Side-chain swaps in a nanobody against a DUF982 domain-containing protein

The target is a DUF982 domain-containing protein from the Rhizobium/Agrobacterium group.

Target sequence: MLTLRWDKPVRAGGHLIFGPLEAHNFMISDWPHLKDRDFAIAENAILAALDGRQSPDEAREKFEAALKSAQLN

Starting nanobody: EVQLLESGGGEVQPGGSLRLSCAASGFTISNYVLSWYRQAPGKQREWVSTINPGGDTFYAESVKGRFTISRDNAKNTLYLQMSSLRAEDTAVYYCAAVEVEYRGGYYRFVNPIDYWGQGTLVTVKP

The two are predicted to dock like this:
Amino acid sequence: MLTLRWDKPVRAGGHLIFGPLEAHNFMISDWPHLKDRDFAIAENAILAALDGRQSPDEAREKFEAALKSAQLN
Amino acid sequence: EVQLLESGGGEVQPGGSLRLSCAASGFTISNYVLSWYRQAPGKQREWVSTINPGGDTFYAESVKGRFTISRDNAKNTLYLQMSSLRAEDTAVYYCAAVEVEYRGGYYRFVNPIDYWGQGTLVTVKP
């Protein structure tokens, strides 16, 4: 089956994330313990993209905002 | 020592085609994320395209449908096939590589150093 991908690679904490599922795995495994509002927005957008309710590219934008807020970019 | 060497640049008329190559030495490309970037005179370097070890390809919006990234692991070489070239594609094109491993559900840097080639000039005449 095809793996869901967004439109460009995202650097996150010294790693590369190519889609919502990979971003979800990173957020579970390697996110700092302090999780702010941008983290929650990104998590919701990523889950929506995995459910087909939102575009992967919109989720990427929210994920990038969360990374910036956590200084992981 | 690690080296990336771009070739295939040149002058071309609008609507023309070129194929850029990036030959890697000192490492095997199979476990690398490979990318093309370009820099036009007086502008910031911009991302053009990426291919990951799993074979997924990604393109900047400005080149989608016109450029194709590919790799040949046996020749240890990255390619960029450029078609329908426009004046705004004029730039020095660079290849870049970063070593990764897929573990825990995403690609992780093995070494956080990006390797870069020297660049090859593509000129699309007005």

Every structure and outcome here comes from computed predictions, and none from measured binding.

The first candidate is D56->G + F58->Y, both in the binder's CDR2 (numbering runs sequentially along each chain), and it is predicted to be a poorer binder than the starting design. D56 forms a salt bridge with target R5, which glycine cannot replace. F58 lies against target R5, K8, P9 and F18, while tyrosine keeps only R5 and F18. Binder T50 gains contact with target F18, apparently too little to compensate. Either swap could be responsible, and the start remains the working design.

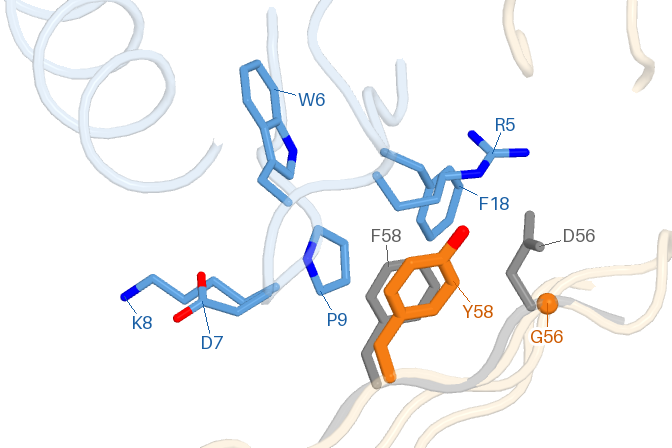
D56->G + F58->Y near target R5, K8, P9 and F18, with old side chains gray, new ones orange and target residues blue. Only one of the repeated predictions is pictured each time, with dashes for its possible hydrogen bonds; the text follows the consensus of the predictions, so the two can differ.

N52->R, also in CDR2, is expected to lower affinity sharply. The small asparagine rests against target F18, and with arginine the model finds no reliable placement for the binder. A long cation may be too bulky here, or may be repelled by nearby target R5.

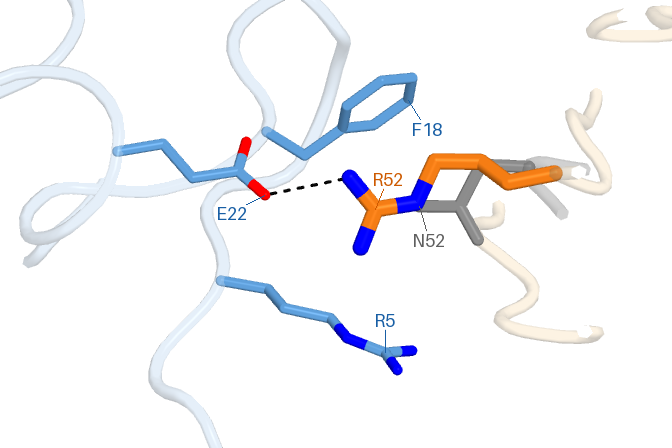
N52->R with target R5, F18 and E22.

The G105->T variant, changed in CDR3, is modelled as binding far less strongly. G105 hydrogen bonds through its backbone to N25 on a target helix, and the threonine version has no dependable docking. Glycine allows tight approaches and backbone angles that a branched residue resists, so the loop may need one of those freedoms.

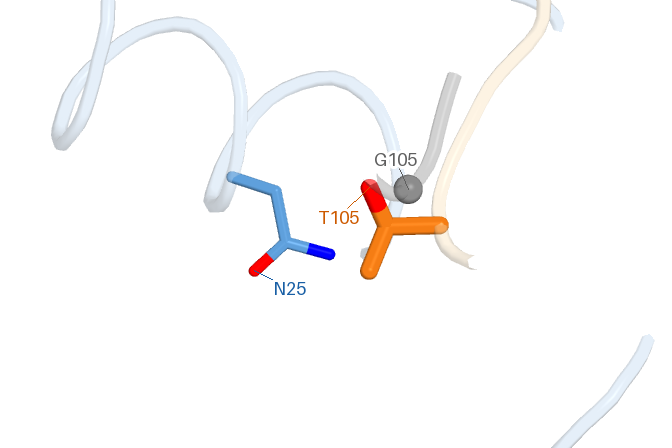
G105->T beside target N25.

F58->Y on its own is a large predicted impairment. The phenylalanine's contacts with target R5, K8, P9 and F18 give way to an uncertain binding mode. Only a hydroxyl is added, which suggests that this patch has little room for a polar tip on the ring. The contacts don't explain why the same swap does less harm alongside D56->G.

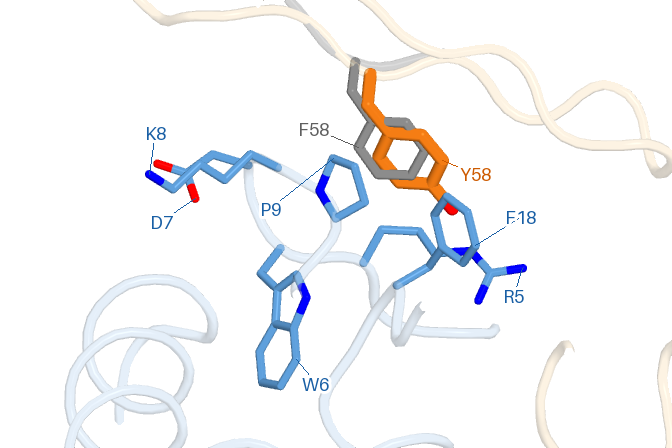
F58->Y among target R5, K8, P9 and F18.

Against the working design, N52->D is predicted to leave binding about the same. Aspartate is nearly the shape of asparagine and still leans on target F18. Elsewhere, binder F109 trades its backbone hydrogen bond to target H15 for one to G14, binder D56 loses its packing against target R5, and binder G105 loses its bond to target N25. With no net gain, the swap is not kept.

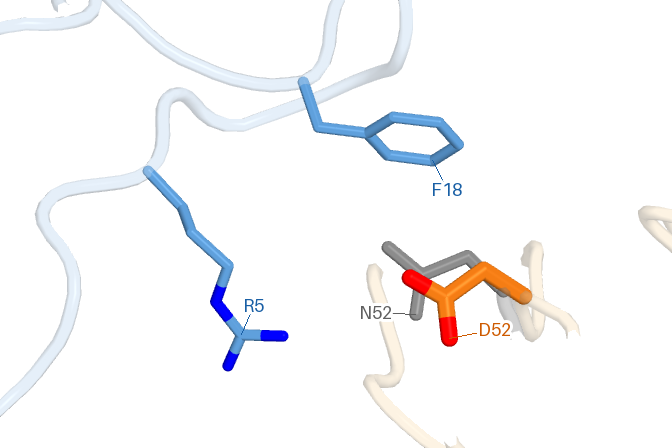
N52->D with target R5 and F18.

V98->I + G105->Y in CDR3 is expected to lower affinity. V98 only grazes target L16, G105 makes the backbone bond to target N25, and the variant cannot be placed with confidence. The earlier threonine result makes loss of glycine the natural suspect, but this pair cannot separate the two effects.

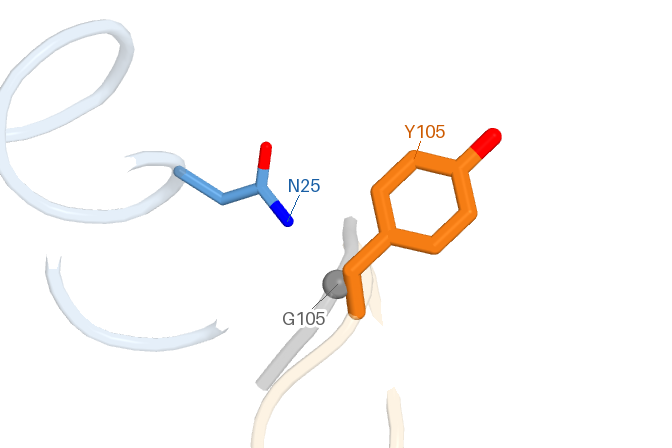
G105->Y beside target N25.

The G105->Q variant is predicted to bind much less strongly. Again, a complex with the bond to target N25 is replaced by one too uncertain to read. Glutamine is polar, flexible and unbranched near the backbone, so the trouble seems broader than threonine's shape and may come from having a side chain here at all.

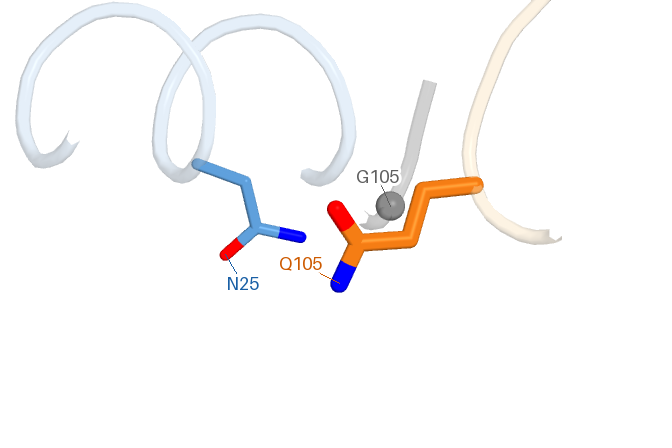
G105->Q beside target N25.

Y107->R in CDR3 comes out as a severe predicted impairment. Y107 pairs backbone to backbone with L16 on a target strand and lies against target F18. Arginine could in principle make the same backbone bond, yet no convincing complex emerges, so the aromatic side chain may help seat this stretch of the loop.

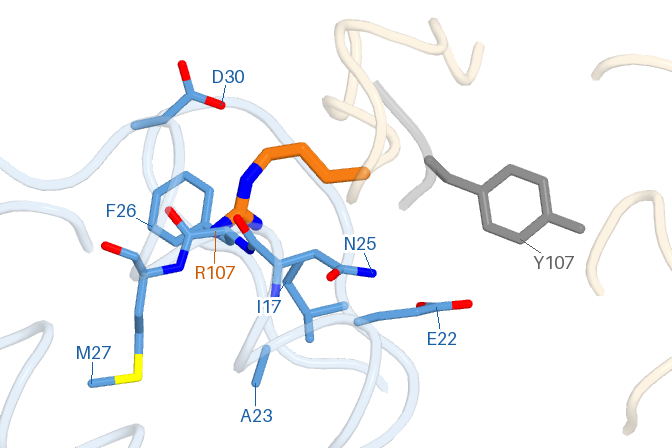
Y107->R laid onto the earlier design's pose, near target I17, E22, N25, F26 and D30.

N52->V is predicted to make a far poorer binder than the working design. A hydrophobic residue might seem a good partner for target F18, which asparagine touches, but the valine variant has no trustworthy pose. With aspartate tolerated and arginine not, the position appears to prefer a short polar side chain.

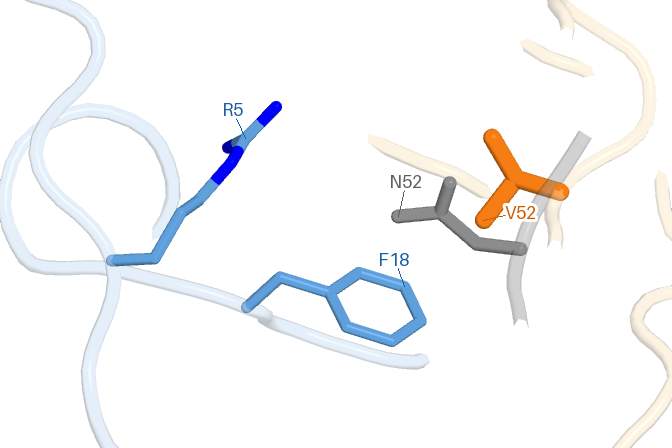
N52->V with target R5 and F18.

V100->F in CDR3 is expected to reduce affinity. The valine has no consistent contact with the target, and phenylalanine leaves the docking unresolved. No lost valine contact explains this, though a large ring might disturb the loop's shape.

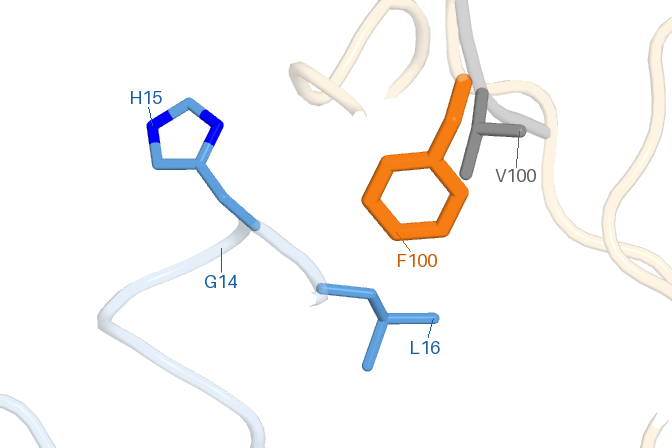
V100->F near target G14, H15 and L16.

The G104->L variant is modelled as binding about as strongly as the working design. This CDR3 glycine just brushes target N25, and leucine brushes N25 and S29 without settling against either. Unlike its neighbor G105, the position seems to have room for a side chain but little use for this one. The starting sequence stays as the working design.

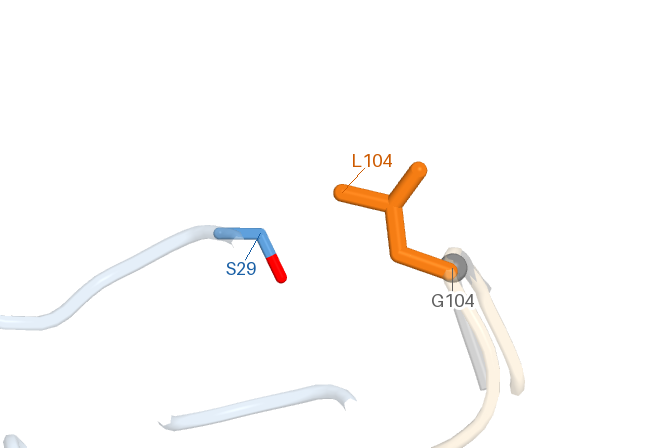
G104->L beside target S29.

Y59->F + D114->Q is a predicted improvement. In CDR2, either ring at 59 makes only glancing contact with target D7. In CDR3, D114 has a salt bridge to target R11, whereas glutamine hardly reaches it. Giving up a salt bridge would not normally help, so the contacts don't explain the gain, and neither swap can be credited alone. Both enter the working design.

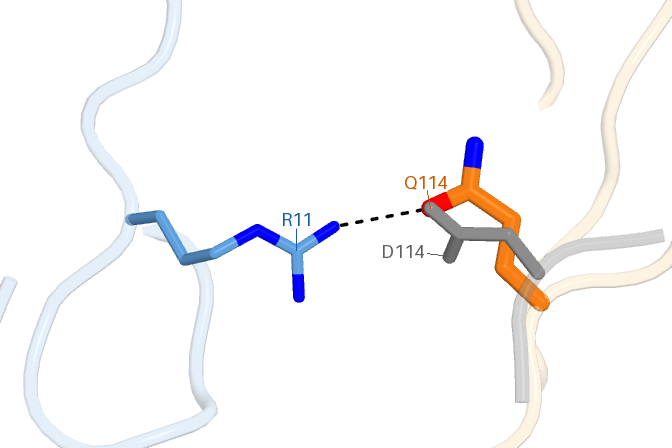
D114->Q beside target R11.

Against this new working design, F58->V + G105->L is predicted to give a much poorer binder. It removes the ring that covers target R5, K8, P9 and F18 along with the glycine that bonds to target N25, and no reliable arrangement results. Both positions have been sensitive to single swaps, so either or both could account for it.

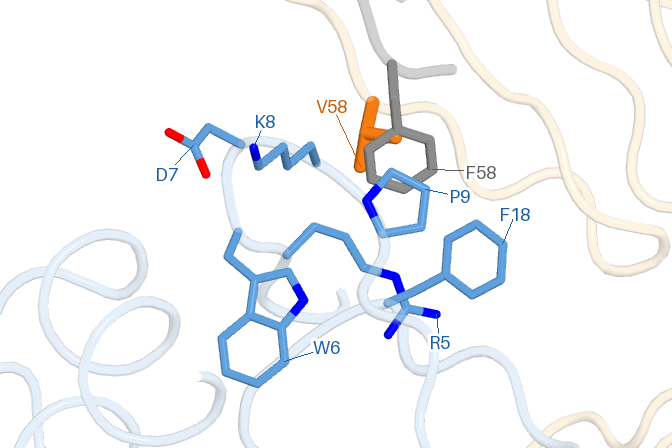
F58->V among target R5, K8, P9 and F18.

F109->I in CDR3 is expected to raise affinity greatly. In the working design, F109 contacts target R11, G14, H15 and L16, with a backbone hydrogen bond to H15. Isoleucine keeps all of this except the R11 contact. A smaller, branched hydrophobe may fit more easily against this strand, although the contacts alone don't account for so large a gain. The swap is carried forward.

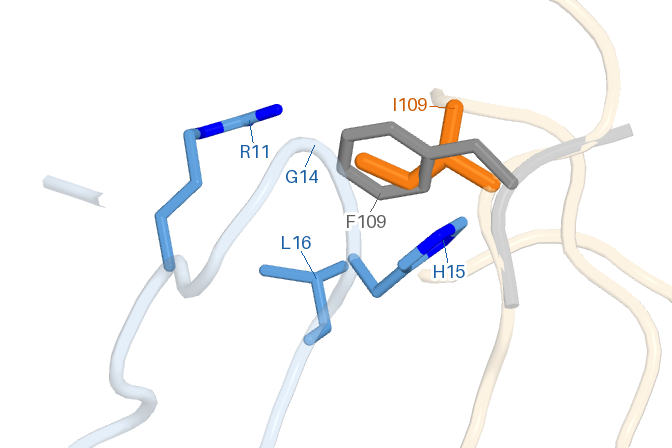
F109->I with target R11, G14, H15 and L16.

The V98->E variant is predicted to bind more strongly. Where this CDR3 valine only skims target L16, glutamate forms a salt bridge with target R11, plausibly supplying the acidic partner missing since D114 was replaced. Binder Y106 also gains contact with target S29 and D30, and binder Y107 with target L16. In exchange, the binder loses the G105 bond to target N25, the R108 salt bridge to target D30 and a Q114 hydrogen bond to target R11. The trade appears favorable, and E98 joins the working design.

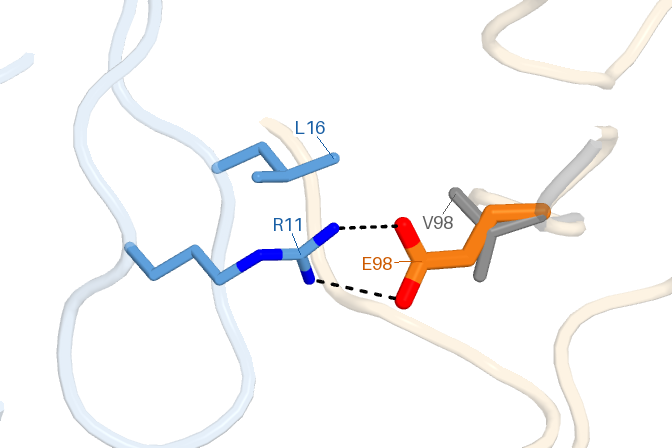
V98->E with target R11 and L16.

R108->H in CDR3 is a predicted impairment. Both side chains sit against target H15, but with histidine, binder Y106 loses its packing against target D30. Arginine's salt bridge to D30 is already gone in the working design, so its length or charge may instead help indirectly to hold the loop near the target. R108 stays.

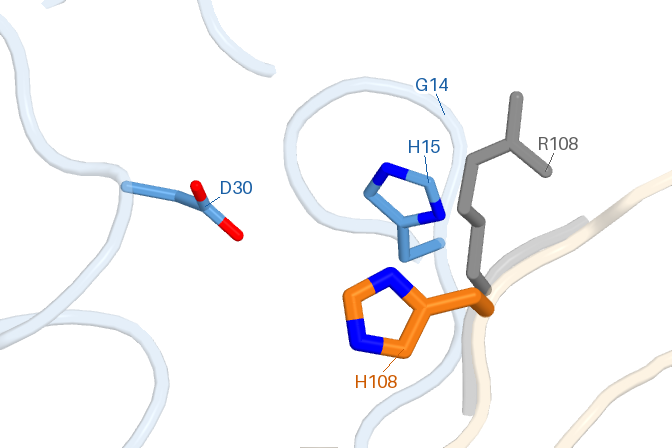
R108->H with target G14, H15 and D30.

The best design overall carries Y59->F + V98->E + F109->I + D114->Q. It is predicted to bind far better than the start, and its interface is modelled with confidence.

Final sequence: EVQLLESGGGEVQPGGSLRLSCAASGFTISNYVLSWYRQAPGKQREWVSTINPGGDTFFAESVKGRFTISRDNAKNTLYLQMSSLRAEDTAVYYCAAEEVEYRGGYYRIVNPIQYWGQGTLVTVKP

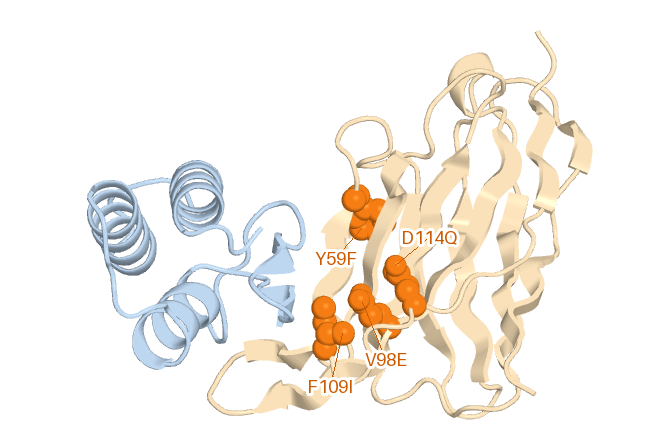
The whole final complex, with the target pale blue, the binder pale orange and side chains that differ from the start as orange spheres.

The predictions favor a binder whose CDR3 lies along target G14 to F18. That calls for a compact hydrophobe, isoleucine, at binder position 109 and tyrosine at 107, whose backbones bond to target G14 and L16 respectively in the final model. Binder Y106, never swapped, spans the target's strand and helix and hydrogen bonds to D30. Glutamate is favored at 98 to pair with target R11, and arginine over histidine at 108.

Outside CDR3, the models favor phenylalanine at 58 against target R5, K8, P9 and F18, and asparagine or aspartate at 52 beside target F18. Binder D56 pairs with target R5, while binder V33, W47 and T50 add packing, though none of these is tested alone. The swaps to avoid, by these predictions, are replacing G105, adding a hydroxyl at 58, putting arginine or valine at 52, putting arginine at 107, and enlarging V100 to phenylalanine.